Scientist: The target is 7,8-dihydroneopterin aldolase from Actinomycetota: MSPMRGTLTMVSLKKSTLTVVSPMSDPDVILLRGLRLACICGALPSEQGRRQPYEFDIDVVADLAATTTDDLADTIDYGSILARIEEVTVNESFQLFERMAQRVAEAVLADERILEVTVEVRKLRPPVTQFLDSSGVRIVRQR

The starting minibinder is: MKKKDGLSFEELKELYEEAGKSVHLRKGIKKQFKDFVKNKEDYSEEEQEEMAEFFAEIFKLLER

Computed backbone of the complex, before any changes:
């Protein structure tokens, strides 16, 4: 179920414009959550050449005909998506989170059935008395 | 790996070997782990413990 977005946004009627807010059906989304990969990413020389722990959340928008047909040919193979993401992060090194996220998004979009991908990548921090558990980026890319 | 009530390197190796018996341990994860082990001297003791726990959680999930 796609609930109406949280609190109804108060529409300020400014003189001549009426903005109609209607419930929108969220697109069907495949969710990959907590994908942990050891990646080479960072601008410092000490970060190049050694893997560090990252976590990814990936939202994949596709036309999910399988919800209607119950046919394996009509669904997106999560294993293929994961393999492509792993290939990018194993074979490439990055300086910037957003560059790594971009390459991951491109790898996911290689499947032409995928209409949009959201990639959130987080660099995990040591579990100490820190105020910041992670840092990262979230990008959205469309076909 | 230095012990600080955390996972020892021997325990991590055992988890890796057990996960390797499963067809679900993907080659990308194996490569990432091997890269870490090969270059472990580039990590501080604390970083080694954190990487070990990171991989241990992956290997435990793959055993299911």

All structures here, and all verdicts on whether binding rises, falls or holds, are computed rather than measured.

What's the predicted effect of the binder substitutions Tyr16→Phe/Leu62→Ile on binding?

Colleague: Positive, so both enter the parent sequence. Neither position, in helices 1 and 3 respectively, touches the target steadily before or after. Elsewhere, binder Arg26 gains contact with target Ala83, and binder Glu50 shifts from target Pro126 and Pro127 to Arg125. The benefit may be indirect, and neither substitution can take the credit alone.

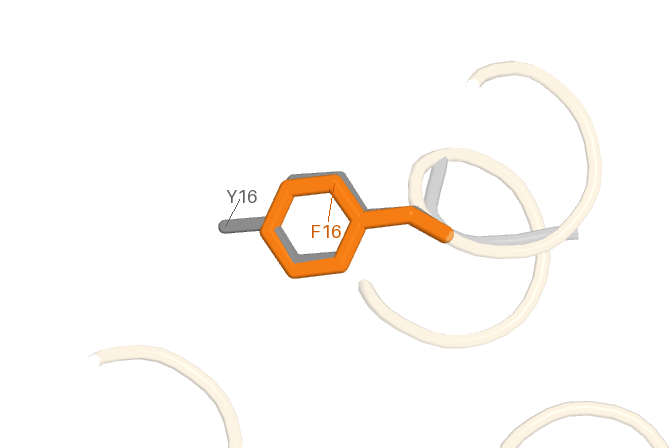
Tyr16→Phe, with no target residue near enough to draw; close-ups show old side chains in gray, new ones in orange and target residues in blue. The close-ups each come from a single predicted structure, whose polar contacts are dashed; a bond that most other predictions lack is treated as absent in the text.

Scientist: Does Gln32→Asn compromise predicted binding relative to the parent sequence?

Colleague: Yes, severely. From helix 2, Gln32 rests against target Leu37, Ala38, Arg51 and Val90, hydrogen-bonding to Thr89 and the Ala38 backbone. The variant cannot be placed reliably on the target. Asparagine keeps the amide but is one carbon shorter, so reach probably matters.

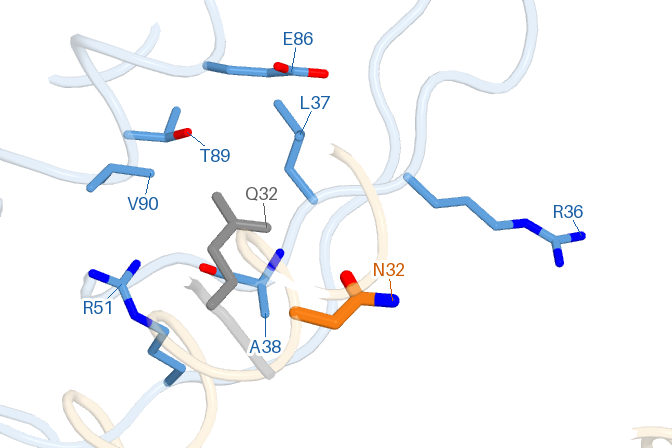
Gln32→Asn, overlaid on the earlier pose, near target Leu37, Ala38, Arg51, Thr89 and Val90.

Scientist: Would swapping the parent sequence for the Tyr43→Phe variant improve our hit?

Colleague: No, it's a predicted setback. Either ring in this binder loop lies against target Arg50, but the hydrogen bond to the target's Arg51 backbone disappears. That suggests tyrosine's hydroxyl contributes.

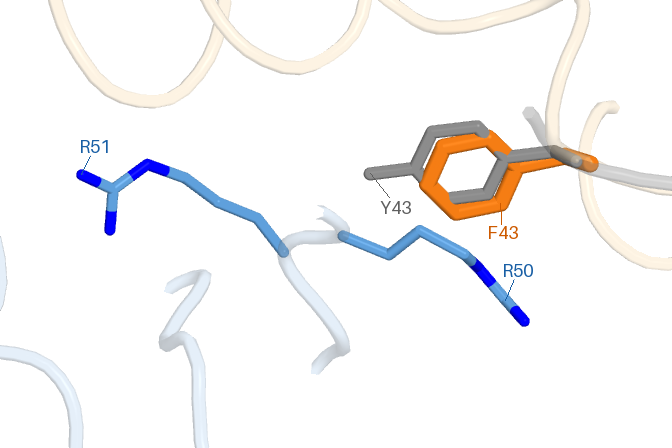
Tyr43→Phe beside target Arg50 and Arg51.

Scientist: How does Gly28→Met affect modelled binding?

Colleague: Very negatively. Gly28, in helix 2, only grazes target Glu86 and Val90, and with methionine no dependable binding arrangement emerges. The helix may pass too close to the target to leave room for a large side chain.

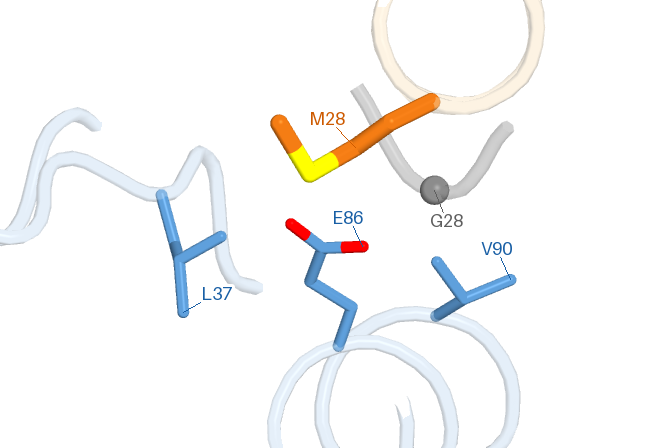
Gly28→Met, overlaid on the earlier pose, near target Leu37, Glu86 and Val90.

Scientist: Is Tyr43→Glu expected to compromise binding?

Colleague: Yes, it is. The loop still touches target Arg50 but again loses its hydrogen bond to the Arg51 backbone. A negative charge near these arginines apparently cannot replace a well-placed hydroxyl.

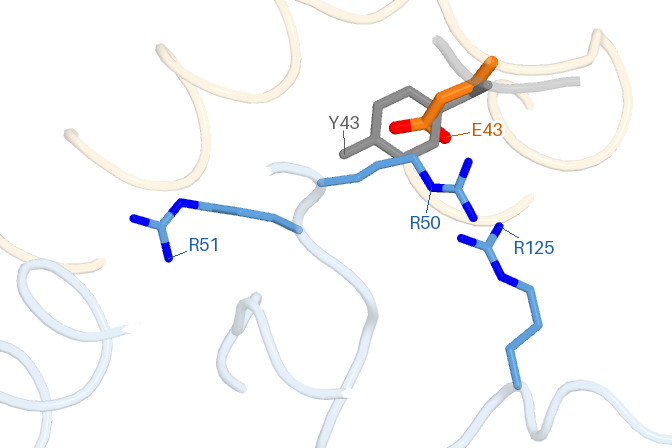
Tyr43→Glu with target Arg50, Arg51 and Arg125.

Scientist: Would switching to Phe54→Glu improve our hit?

Colleague: No, the prediction is a major setback. Phe54, in helix 3, nestles among target Arg36, Leu37, Ala38, Pro53 and Leu124. Glutamate leaves the binder's placement uncertain, plausibly because it removes the ring and brings a charge into a largely nonpolar patch.

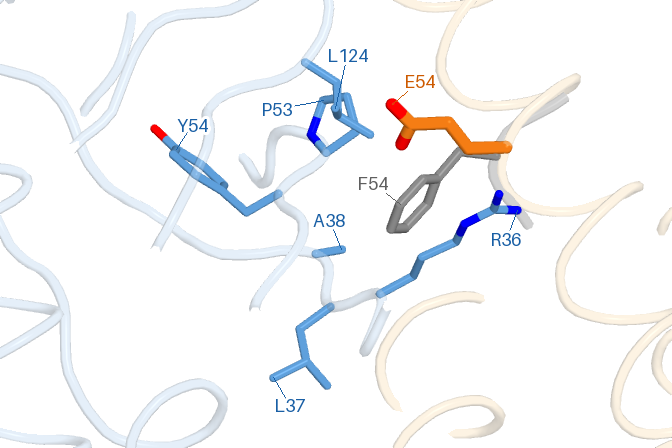
Phe54→Glu, overlaid on the earlier pose, among target Arg36, Leu37, Ala38, Pro53 and Leu124.

Scientist: What's the computed effect of Phe54→Leu?

Colleague: Strongly negative, with no trustworthy model of the complex. Leucine is hydrophobic too, so that property alone seems insufficient. The patch probably needs phenylalanine's broad, flat surface.

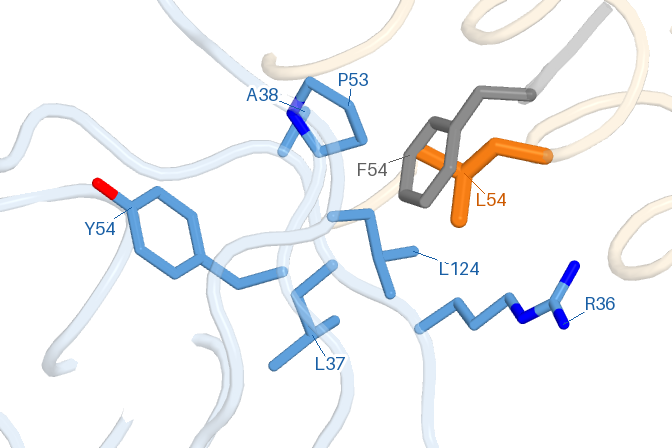
Phe54→Leu amid target Arg36, Leu37, Ala38, Pro53 and Leu124.

Scientist: Does Phe54→Tyr weaken predicted binding?

Colleague: Yes, greatly, and again the binder has no reliable placement. The ring remains, so the added hydroxyl is the likely difficulty, through its bulk or its polarity.

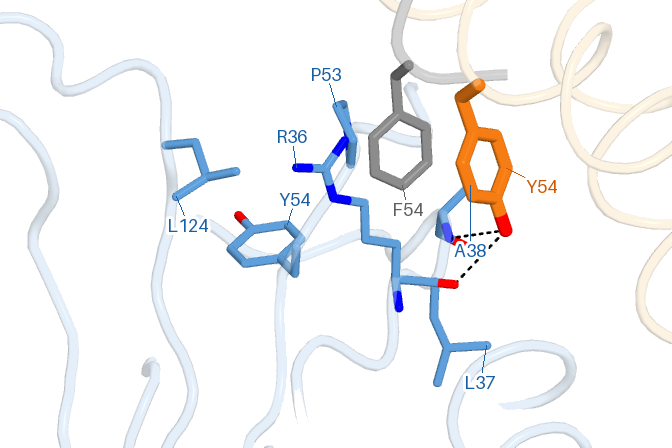
Phe54→Tyr facing target Arg36, Leu37, Ala38, Pro53 and Leu124.

Scientist: Would the Asp35→Tyr variant be an improvement on the parent sequence?

Colleague: No, it's predicted to be far worse. Asp35, in helix 2, lies against target Arg51 and forms a salt bridge with it. Tyrosine yields no convincing complex, perhaps from the lost charge, the extra bulk or both.

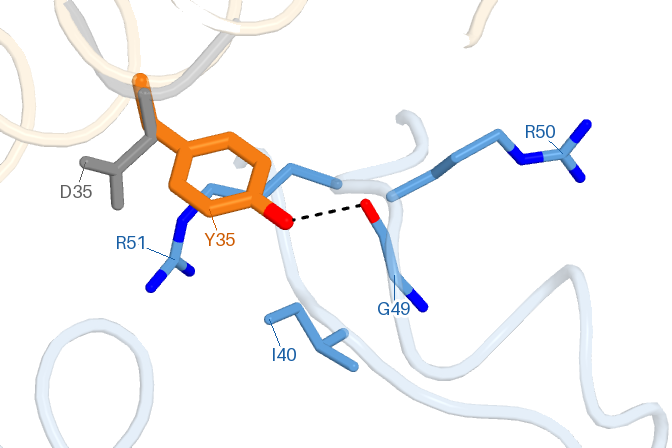
Asp35→Tyr near target Ile40, Gly49, Arg50 and Arg51.

Scientist: This step combines Arg26→Gly/Ile29→Trp. What's the expected effect?

Colleague: Negative. The binder's loop residue Arg26 touches target Leu82, Ala83 and Glu86, with a salt bridge to Glu86 and a hydrogen bond to the Gly79 backbone. Glycine keeps none of that. In helix 2, Ile29 only brushes target Arg36, Leu37 and Glu86, while Trp29 hydrogen-bonds to Glu86 through its own backbone. Binder Gln32 also loses its bond to target Thr89. The two substitutions' effects can't be separated.

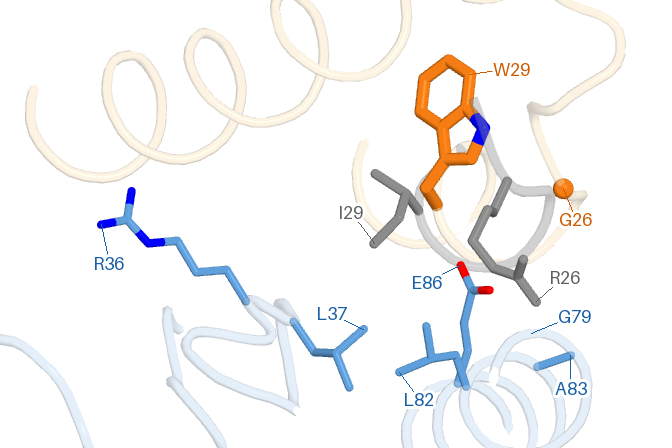
Arg26→Gly/Ile29→Trp with target Arg36, Leu37, Gly79, Leu82, Ala83 and Glu86.

Scientist: Does Arg26→Ser compromise binding relative to the parent sequence?

Colleague: No, it's a predicted improvement, and it's carried forward. Serine trades arginine's wider contacts, salt bridge included, for a hydrogen bond to target Glu86. The contacts alone don't explain the gain, though a short polar side chain may cost less to hold still than a long, flexible one.

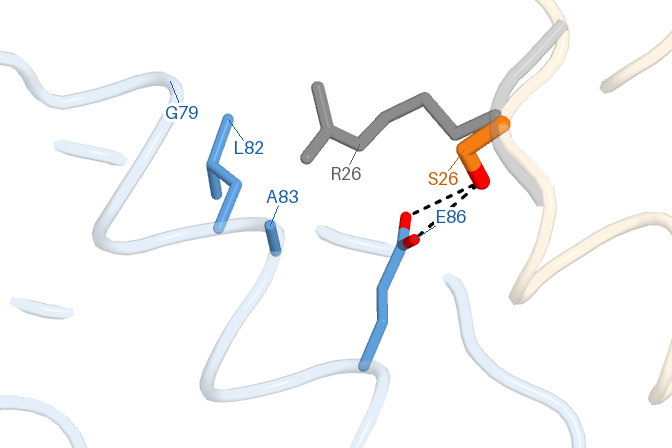
Arg26→Ser beside target Gly79, Leu82, Ala83 and Glu86.

Scientist: Would adopting Gly28→Ile/Met51→Glu improve our hit?

Colleague: No, it's a large computed setback, with no dependable docking. Met51, in helix 3, lies along target Arg51, Gln52 and Pro53, and glutamate may suit that packing poorly. Isoleucine could also crowd target Glu86 and Val90, as suspected for methionine at that position. Either or both could be responsible.

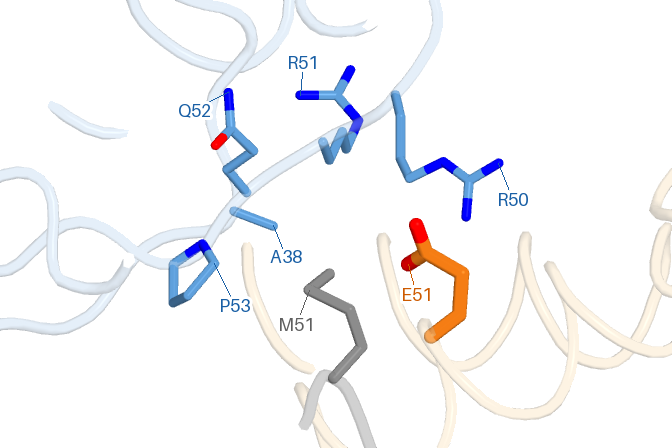
Met51→Glu near target Ala38, Arg50, Arg51, Gln52 and Pro53.

Scientist: What's the effect of Ser26→Tyr on predicted binding?

Colleague: Negative. The hydrogen bond to target Glu86 goes, and tyrosine finds no lasting contact instead. With the arginine, glycine and serine variants, this suggests the loop benefits from a polar link to Glu86.

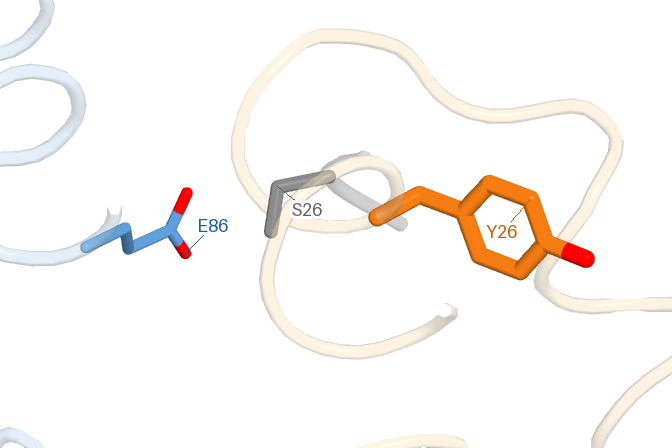
Ser26→Tyr with target Glu86.

Scientist: Does Glu47→Met/Phe54→Ser compromise modelled binding?

Colleague: Yes, badly, and no reliable complex emerges. In helix 3, methionine cannot make Glu47's salt bridge to target Arg50, and serine lacks the ring that covers the patch around target Leu37 and Pro53. Earlier steps suggest losing Phe54 could suffice, so the importance of Glu47 remains open.

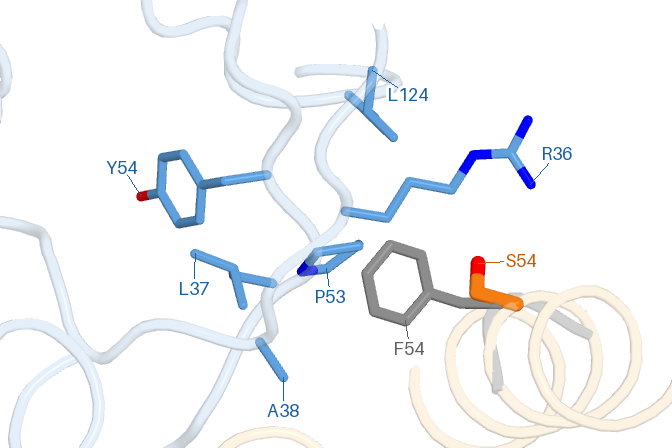
Phe54→Ser, overlaid on the earlier pose, among target Arg36, Leu37, Ala38, Pro53 and Leu124.

Scientist: Would replacing the parent sequence with the Ile29→Arg/Phe54→Tyr variant help?

Colleague: No, it's predicted to be a major setback. Binder Arg29 gains a salt bridge to target Glu86. The new tyrosine keeps phenylalanine's contacts except target Leu124, and hydrogen-bonds to the backbones of the target's Leu37 and Tyr54. However, binder Gln32 loses its bond to target Thr89, and binder Asp42 loses contact with target Arg50. Phe54→Tyr fares poorly alone, making it the likelier cause. New polar contacts don't guarantee a better design.

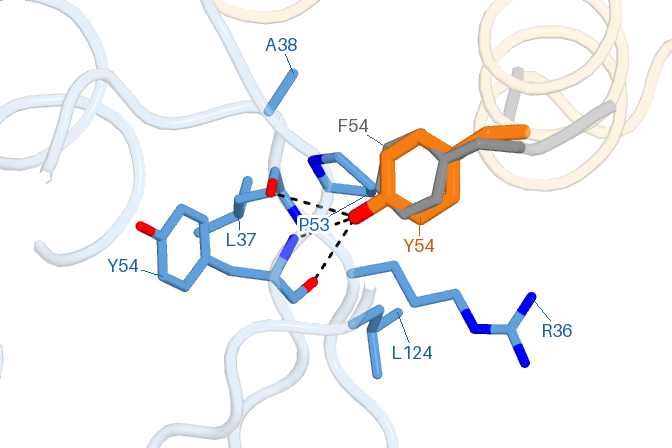
Binder Phe54→Tyr with target Arg36, Leu37, Ala38, Pro53, Tyr54 and Leu124.

Scientist: What's the predicted effect of Asp42→Lys?

Colleague: Positive, so it joins the parent sequence. At the end of helix 2, aspartate rests on target Arg50, whereas lysine only skims Gly49 and Arg50. Elsewhere, the binder's Gly28 backbone gains a hydrogen bond to target Glu86, and binder Glu47 settles against target Arg50. Charge alone would favor aspartate beside an arginine, so the benefit may come from a small shift in how the binder sits.

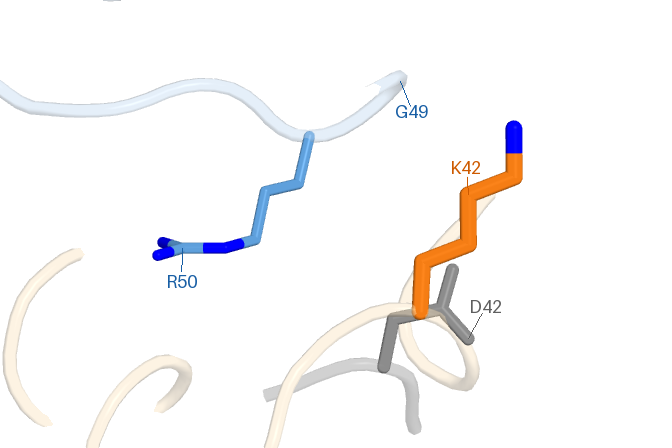
Asp42→Lys beside target Gly49 and Arg50.

Scientist: Which design comes out best overall?

Colleague: The one carrying Tyr16→Phe/Arg26→Ser/Asp42→Lys/Leu62→Ile. It is predicted to be far better than the start, with a confidently modelled interface. Its sequence is: MKKKDGLSFEELKELFEEAGKSVHLSKGIKKQFKDFVKNKEKYSEEEQEEMAEFFAEIFKLIER

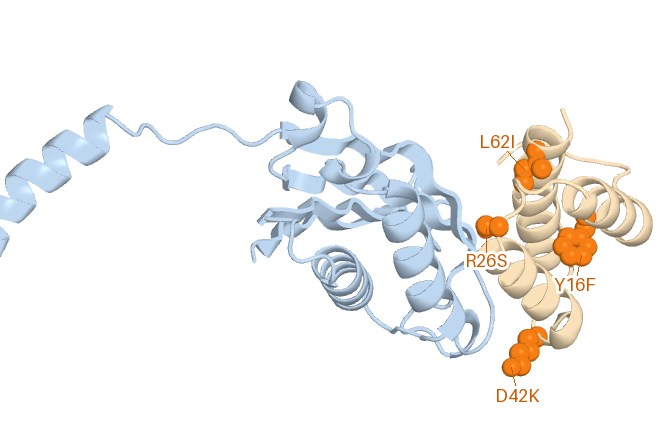
The final complex, with the target pale blue, the binder pale orange and side chains that differ from the start as orange spheres.

Scientist: So what does this target want from a binder?

Colleague: The predictions favor phenylalanine at binder position 54, against target Arg36, Leu37, Ala38 and Pro53. They also favor well-placed polar groups on the binder: Gln32 reaching target Thr89 and the Ala38 backbone, Asp35 pairing with target Arg51, Tyr43 bonding to that arginine's backbone, and a small Ser26 meeting target Glu86. Glycine suits binder position 28, and lysine is preferred to aspartate at 42.

Binder Glu47, Glu50 and Glu57 pair with target Arg50, Arg125 and Arg36 respectively, while binder Lys31, Met51, Phe55 and Ile58 add packing, though no step tests any of these alone.

The predictions argue against adding bulk at 28, shortening Gln32, putting tyrosine at 26 or 35, giving up Tyr43's hydrogen bond, or replacing Phe54, even with leucine or tyrosine.